Side-chain replacements in a minibinder against a Lactobacillales DUF1492 protein

An exposed valine, set among isoleucines and flanked by aspartates, marks a largely helical site on the DUF1492 domain-containing protein from Lactobacillales. A 65-residue minibinder is varied against this surface. All structures and effects on binding are computed, and none has been tested experimentally.

Target sequence: MSEAKYLLQKIAFLDAEINSLIREHESVKSTLLKATDYSNEPVATTKRNTSEDKLVKLADKSSDIDLKIDELVDFKIMMGDYINRIEDIKYRIILREHYINGVPFSELPDVSDVIRYSERHLHRLHGEALLAFQEVLKDVS

Starting binder: SAIARALAIARRLAGSGSVRELRDALVAEGLIPDRDRPELQPPPSSPLGREYQRIELRARYVLRQ

Co-folded model of the target and the binder:
Amino acid sequence: MSEAKYLLQKIAFLDAEINSLIREHESVKSTLLKATDYSNEPVATTKRNTSEDKLVKLADKSSDIDLKIDELVDFKIMMGDYINRIEDIKYRIILREHYINGVPFSELPDVSDVIRYSERHLHRLHGEALLAFQEVLKDVS
Amino acid sequence: SAIARALAIARRLAGSGSVRELRDALVAEGLIPDRDRPELQPPPSSPLGREYQRIELRARYVLRQ
Repeated sequence: MSEAKYLLQKIAFLDAEINSLIREHESVKSTLLKATDYSNEPVATTKRNTSEDKLVKLADKSSDIDLKIDELVDFKIMMGDYINRIEDIKYRIILREHYINGVPFSELPDVSDVIRYSERHLHRLHGEALLAFQEVLKDVS
Repeated sequence: SAIARALAIARRLAGSGSVRELRDALVAEGLIPDRDRPELQPPPSSPLGREYQRIELRARYVLRQ
């Protein structure tokens, strides 16, 4: 996998991480809601400590989500800046819409008349766009 | 806070609302800029531009729930 494709695909990785963190957060929250059930053995101190542990875990997960969203925002800004250095507008639109904005490859002709090409032609242009992005990477290192 | 207001909107739309409906509601509340008004678009790397991106991303993840 080329360096260009690896970096651009990292956006999807960060998005998947954020979704995973959100699902985990909802799981902890759901467990906390179930802890409102009473038990026959009232161990108030243990029950209070367990609730505090779950509240701490819930806050930690929320903070992790915020940090990962900041990472994704930072990364999208950086990738957008690199894409903006590509001379050809067709390549810029293809990379921005597909990787930054998450438009599926099959829907790219629908987002701009500039890239209204057949799927086969878009596939070739995508490869050319990645080569152009690789040239930008050489200049920023 | 702006994020809290955005999340409240997303929760109301969760399960039935679209990303477009969410974005329109966020614009109507002044929480993100209207994309059809380029004069309102801060530089993406500016503090305000980053805040708008965070607001929209946070709201979209809640909408997916």

The valine is target V73, and the binder meets it with its third helix. Binder Q53 rests on target V73 and I77, L57 on I69 and L72, and Y61 on a patch around I18 and I22. Binder R50, R54, R58 and R64 form salt bridges with target D74, D70, D66 and D15, respectively. Each step makes replacements in the binder and is compared with the baseline, the best design up to that point.

Step 1, P44Y/Q53Y/Y61L, sharply decreases predicted affinity. No reliable pose emerges, so the new contacts are unknown. Leucine cannot reproduce the hydrogen bond from binder Y61 to target D15, and tyrosine at 53 may be too bulky against target V73 and I77.

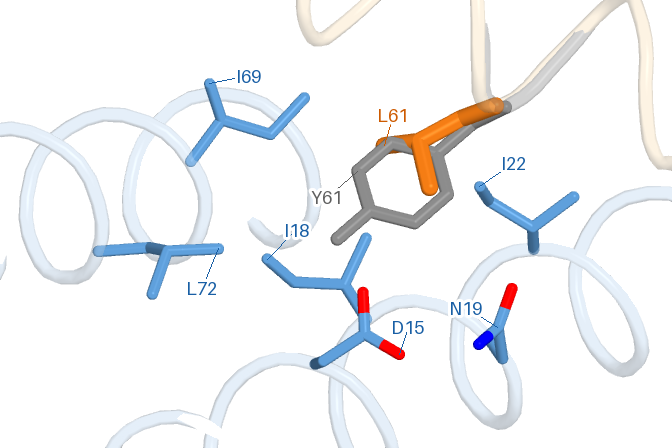
Y61L overlaid on the earlier pose near target D15, I18 and I22, with the old side chain gray, the new one orange and target residues blue. Dashes in these pictures mark polar contacts in a single prediction; the description keeps to bonds found in a majority of the models.

Step 2, Q53K/R54M/Q65S, scores far below the baseline, and its placement is uncertain. Methionine cannot keep the salt bridge from binder R54 to target D70, while lysine at 53 would bring a charge to the nonpolar V73/I77 surface. Either could contribute.

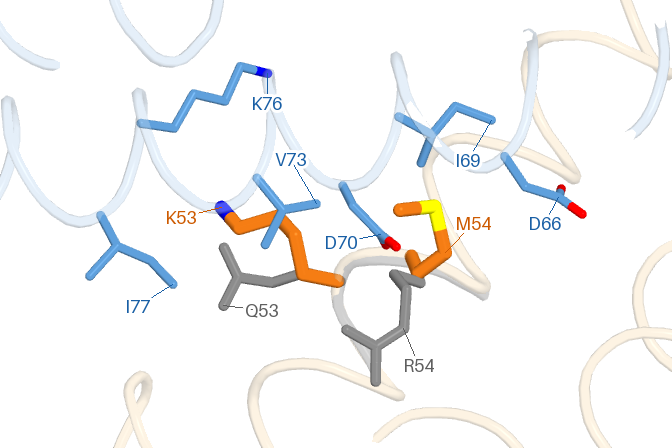
R54M and Q53K overlaid on the earlier pose near target D70, V73 and I77.

Step 3, Q53M/R60W/Y61M, is strongly disfavored by the calculation, again without a dependable pose. Tryptophan adds bulk at a binder position that had no steady contact, and methionine at 61 cannot replace the hydrogen bond to target D15. The individual effects cannot be separated.

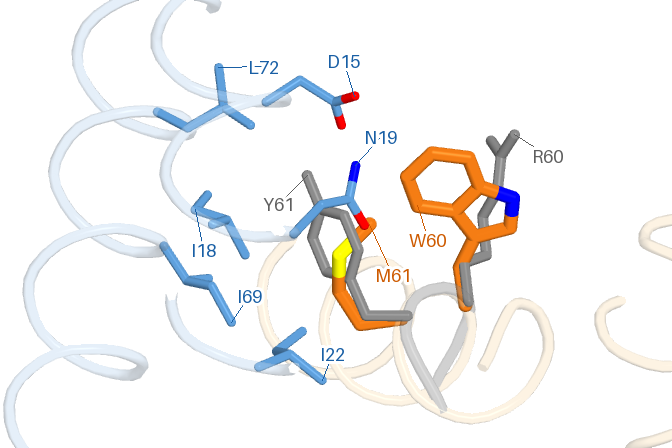
Y61M and R60W overlaid on the earlier pose near target D15, I18 and L72.

Step 4, S18T/S45D/Q53M, greatly increases predicted affinity and becomes the baseline. Binder M53 keeps the packing on target V73 and I77 and extends it to K76, plausibly because a flexible, nonpolar chain suits this surface. In a binder loop, D45 packs on target I77, which serine only grazed, while T18 makes no steady contact. Binder R50 also gains packing on target V73, and R60 hydrogen-bonds to the backbone of target N101. Since Q53M also appeared in step 3, it does not guarantee a gain.

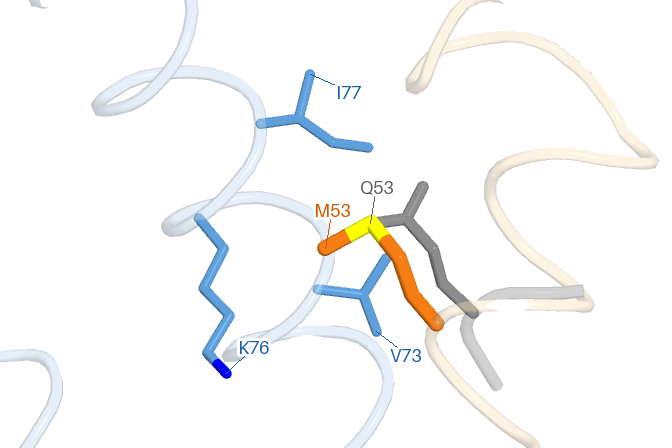
Q53M beside target V73, K76 and I77.

With R35F/D45R/R58L in step 5, the modelled interface deteriorates markedly. The pose shifts, and binder F35 loses the salt bridge that arginine made with target E97. Binder R45 leaves target I77 to pair with D74, and L58 trades packing on target I69 for a backbone hydrogen bond to N19. Binder R50 also loses I77, and Y61 its hydrogen bond to target D15, so the new charge pair seems not to offset the wider disruption.

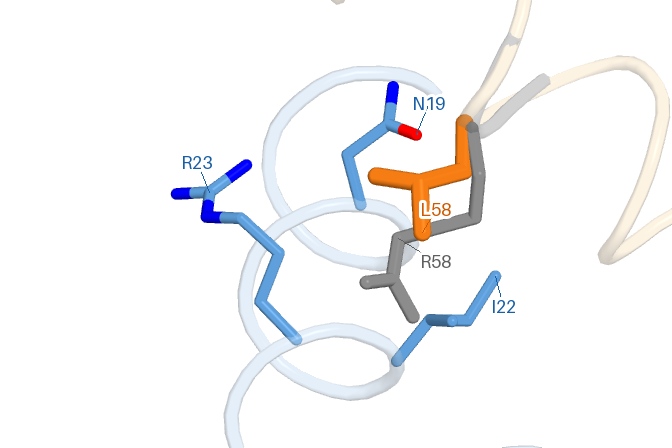
R58L near target N19, I22 and R23, with the old binder overlaid on the new pose.

Step 6, P44I/R58H/R64I, gives a much poorer predicted binder. Binder H58 still packs on target I69, but I64 forfeits the salt bridge to target D15 and I44 only brushes the surface. Binder D45 also loses target I77, perhaps because removing the neighboring proline loosens the loop.

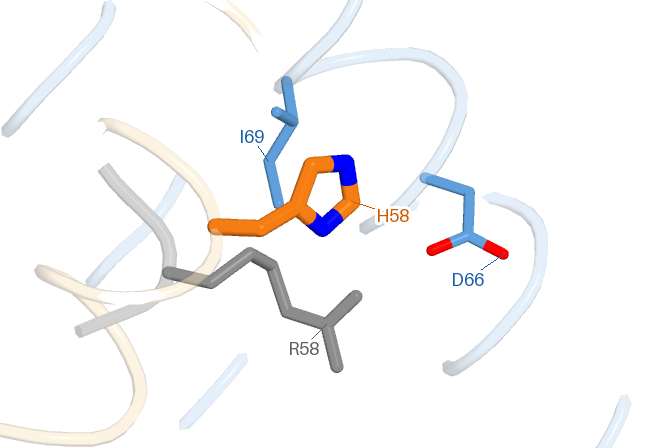
R58H beside target D66 and I69.

Step 7, P44N/R58H/Y61H, falls far below the baseline in the calculation. The histidines appear well accommodated: binder H58 hydrogen-bonds to target D66, and H61 to target D15 and N19, so these contacts do not explain the result. As in step 6, however, replacing binder P44 coincides with D45 losing target I77, and here R50 loses V73 too.

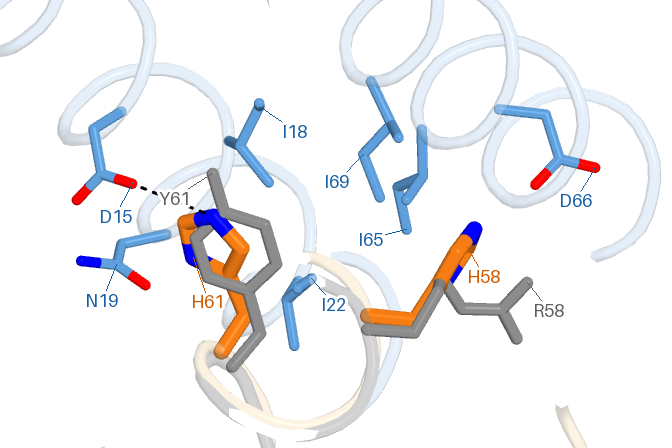
Y61H and R58H near target D15, N19, D66 and I69.

In step 8, R50N/L57Y/R64S, predicted affinity drops steeply, and no pose is well defined. The short, neutral replacements cannot form the salt bridges that binder R50 and R64 made with target D74 and D15. Tyrosine at 57 may also crowd the spot where leucine meets target L72.

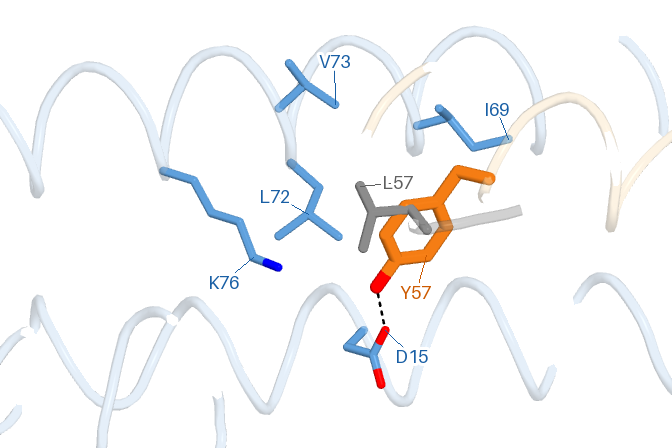
L57Y near target I69, L72 and V73.

Step 9, L13Y/R35L/Y61A, scores about level with the baseline and is not carried forward. Binder Y13 and L35 make no steady contact, and A61 keeps only packing on target N19 and I22. The pose shifts and the salt bridges from binder R35 and R64 disappear, while binder T18 and V19 engage target E107 and V103. These gains may balance the losses, and the aromatic ring at 61 appears dispensable.

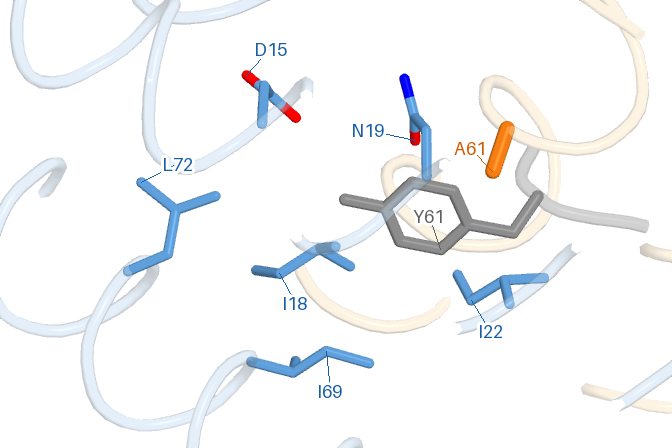
Y61A near target D15, N19 and I22.

The calculation heavily disfavors step 10, R23Y/R54Y/R64Y, and finds no trustworthy pose. Binder R23 had no steady contact, but R54 and R64 paired with target D70 and D15. Tyrosine offers these acids no countercharge, and the result echoes the removal of R54 in step 2.

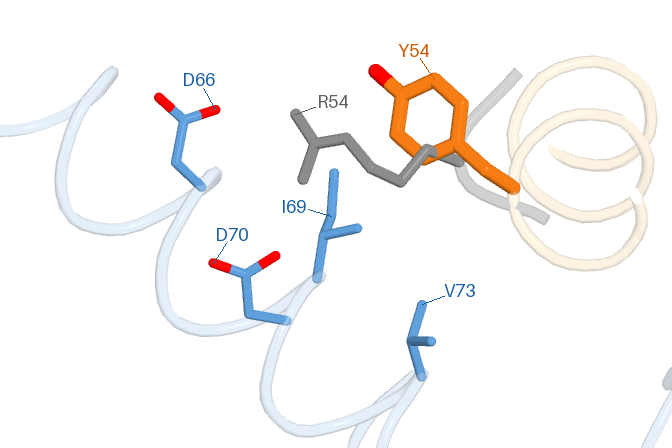
R54Y near target D66, D70 and V73.

Step 11, R20K/M53Y/R58P, is a far poorer predicted binder whose position remains unresolved. Proline at 58 is likely to distort the binder's third helix, and a rigid tyrosine may not follow the target V73/K76/I77 surface as methionine does. Lysine at 20 preserves the charge near target D110.

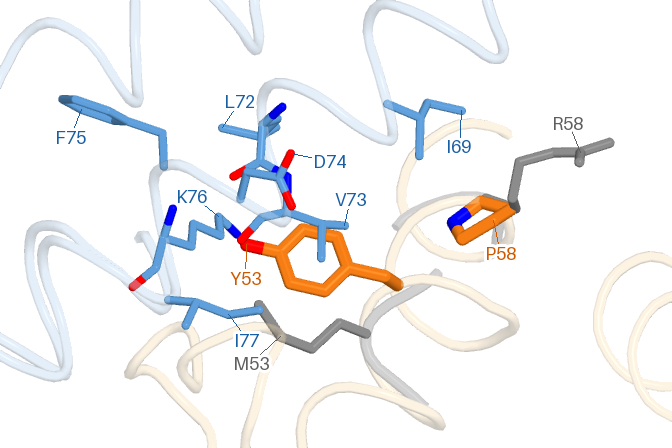
M53Y and R58P overlaid on the earlier pose near target I69, V73 and I77.

With A4E/Y61Q/V62A in step 12, the modelled interface improves, and this design becomes the baseline. Binder Q61 gives up the ring's packing on target I18 and I22, but hydrogen-bonds to both the side chain and backbone of D15 and packs on N19. Its amide seems well matched to this polar edge, although the replacements are not tested singly. Binder E4 and A62 make no steady contact. As in step 9, binder T18 packs on target E107, while V19 packs on target V103 and forms a backbone hydrogen bond with E107.

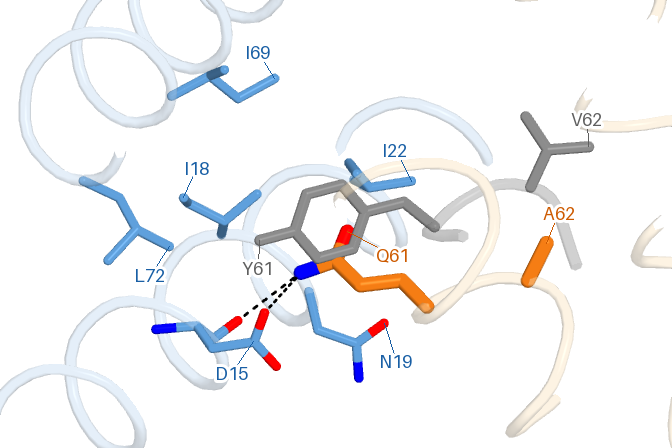
Y61Q and V62A near target D15, N19 and I22.

Step 13, V19Q/M53I/R58L, scores well below the new baseline. Binder Q19 loses the packing on target V103 and the backbone bond to E107, and T18 disengages too. The shorter, branched I53 holds target V73 and I77 but misses K76, while L58 meets target I69 in place of I22. The design thus appears to suffer in separate patches.

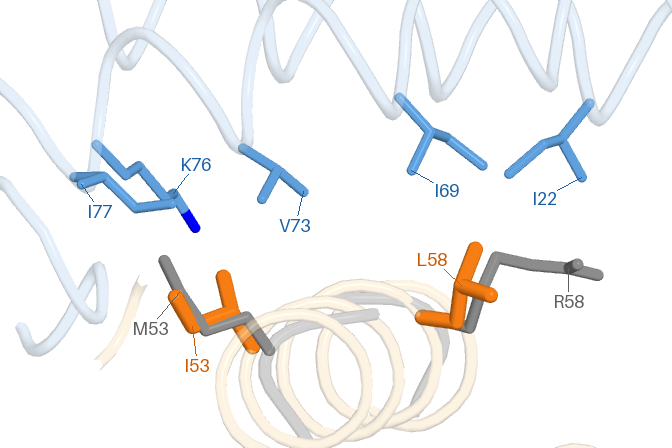
M53I and R58L near target I22, I69, V73 and I77.

Step 14, R23L/R60Y/Q61E, brings a large decrease in predicted affinity. The binder adopts a different pose, with Y60 against target A59 and D60, and L23 on target K29. Leucine removes the salt bridge that binder R23 now makes with target E97, and glutamate at 61 would face the like charge of target D15. Both may disfavor the earlier placement.

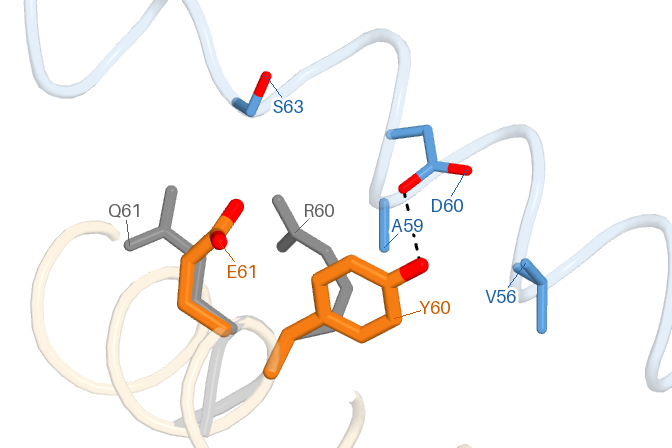
R60Y and Q61E near target A59, D60 and S63, with the old binder overlaid on the new pose.

Step 15, D45L/R50Q/R64A, is strongly disfavored in the modelling and yields no credible pose. Binder R64 no longer has a steady contact, which points toward the other positions. Binder D45 and R50 both packed on target I77, and glutamine cannot maintain the R50 salt bridge to target D74.

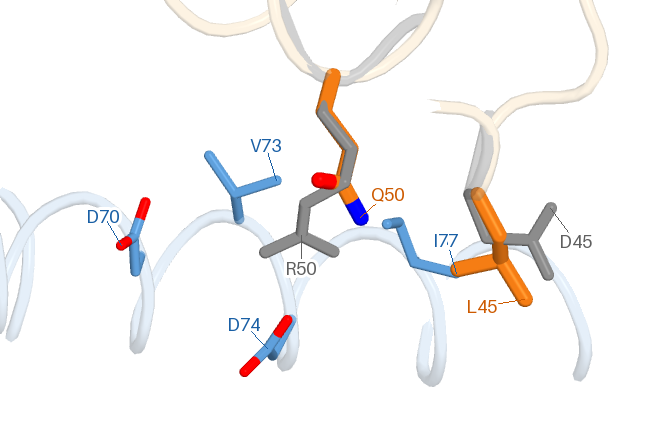
R50Q and D45L overlaid on the earlier pose near target V73, D74 and I77.

Step 16, R20Y/M53V/R58I, scores far below the baseline, with the binder's placement uncertain. Tyrosine replaces binder R20, which packed on target D110 and hydrogen-bonded to its backbone. Valine at 53 probably lacks the reach for target K76, and both valine and isoleucine are less favorable to a helix than the residues they replace.

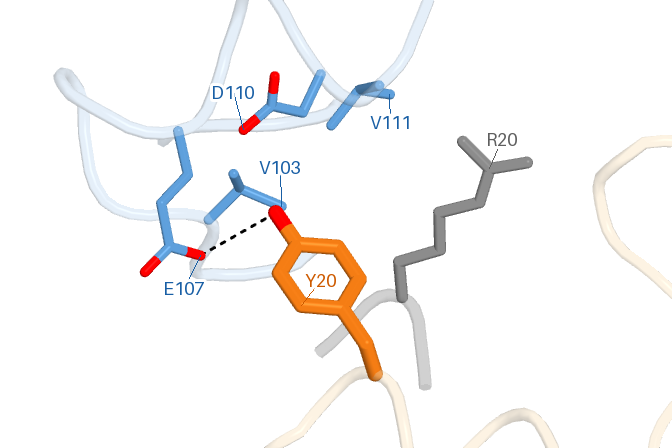
R20Y near target V103, E107 and D110.

The best design is that of step 12, carrying A4E/S18T/S45D/Q53M/Y61Q/V62A. It has a confidently modelled interface and is a far better predicted binder than the start.

Final binder: SAIERALAIARRLAGSGTVRELRDALVAEGLIPDRDRPELQPPPDSPLGREYMRIELRARQALRQ

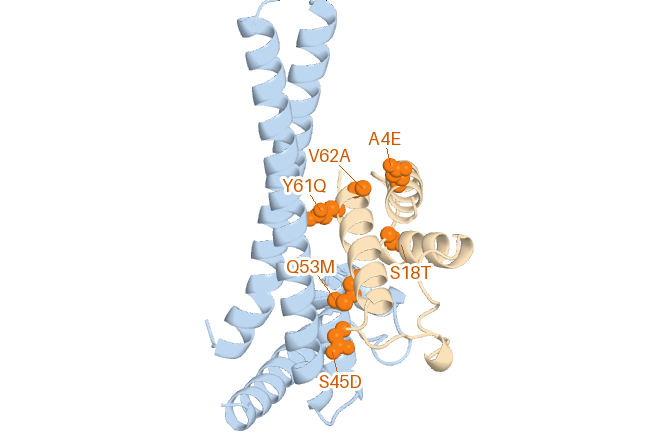
The final complex, with the target pale blue, the binder pale orange and side chains that differ from the start as orange spheres.

The predictions favor nonpolar packing bordered by complementary charges, though each position is judged from combined replacements. On the binder's third helix, they favor flexible methionine at 53 over target V73, K76 and I77, leucine at 57 against target I18 and L72, and arginines at 50 and 54 for target D74 and D70. Binder R58, which packs on target I22, is best retained, and a neutral amide at 61 suits target D15 and N19. Binder D45 adds packing on target I77, possibly supported by P44. A second patch sets binder T18, V19 and R20 against target E107, V103 and D110, with binder R23 pairing with target E97.

The calculations disfavor designs that remove arginine at 50, 54 or 58, put aromatic, charged or beta-branched residues at 53, or introduce proline into the third helix. Glutamine in place of binder V19, an aromatic residue at 60 and an acid at 61 facing target D15 likewise occur only in poorer predicted binders.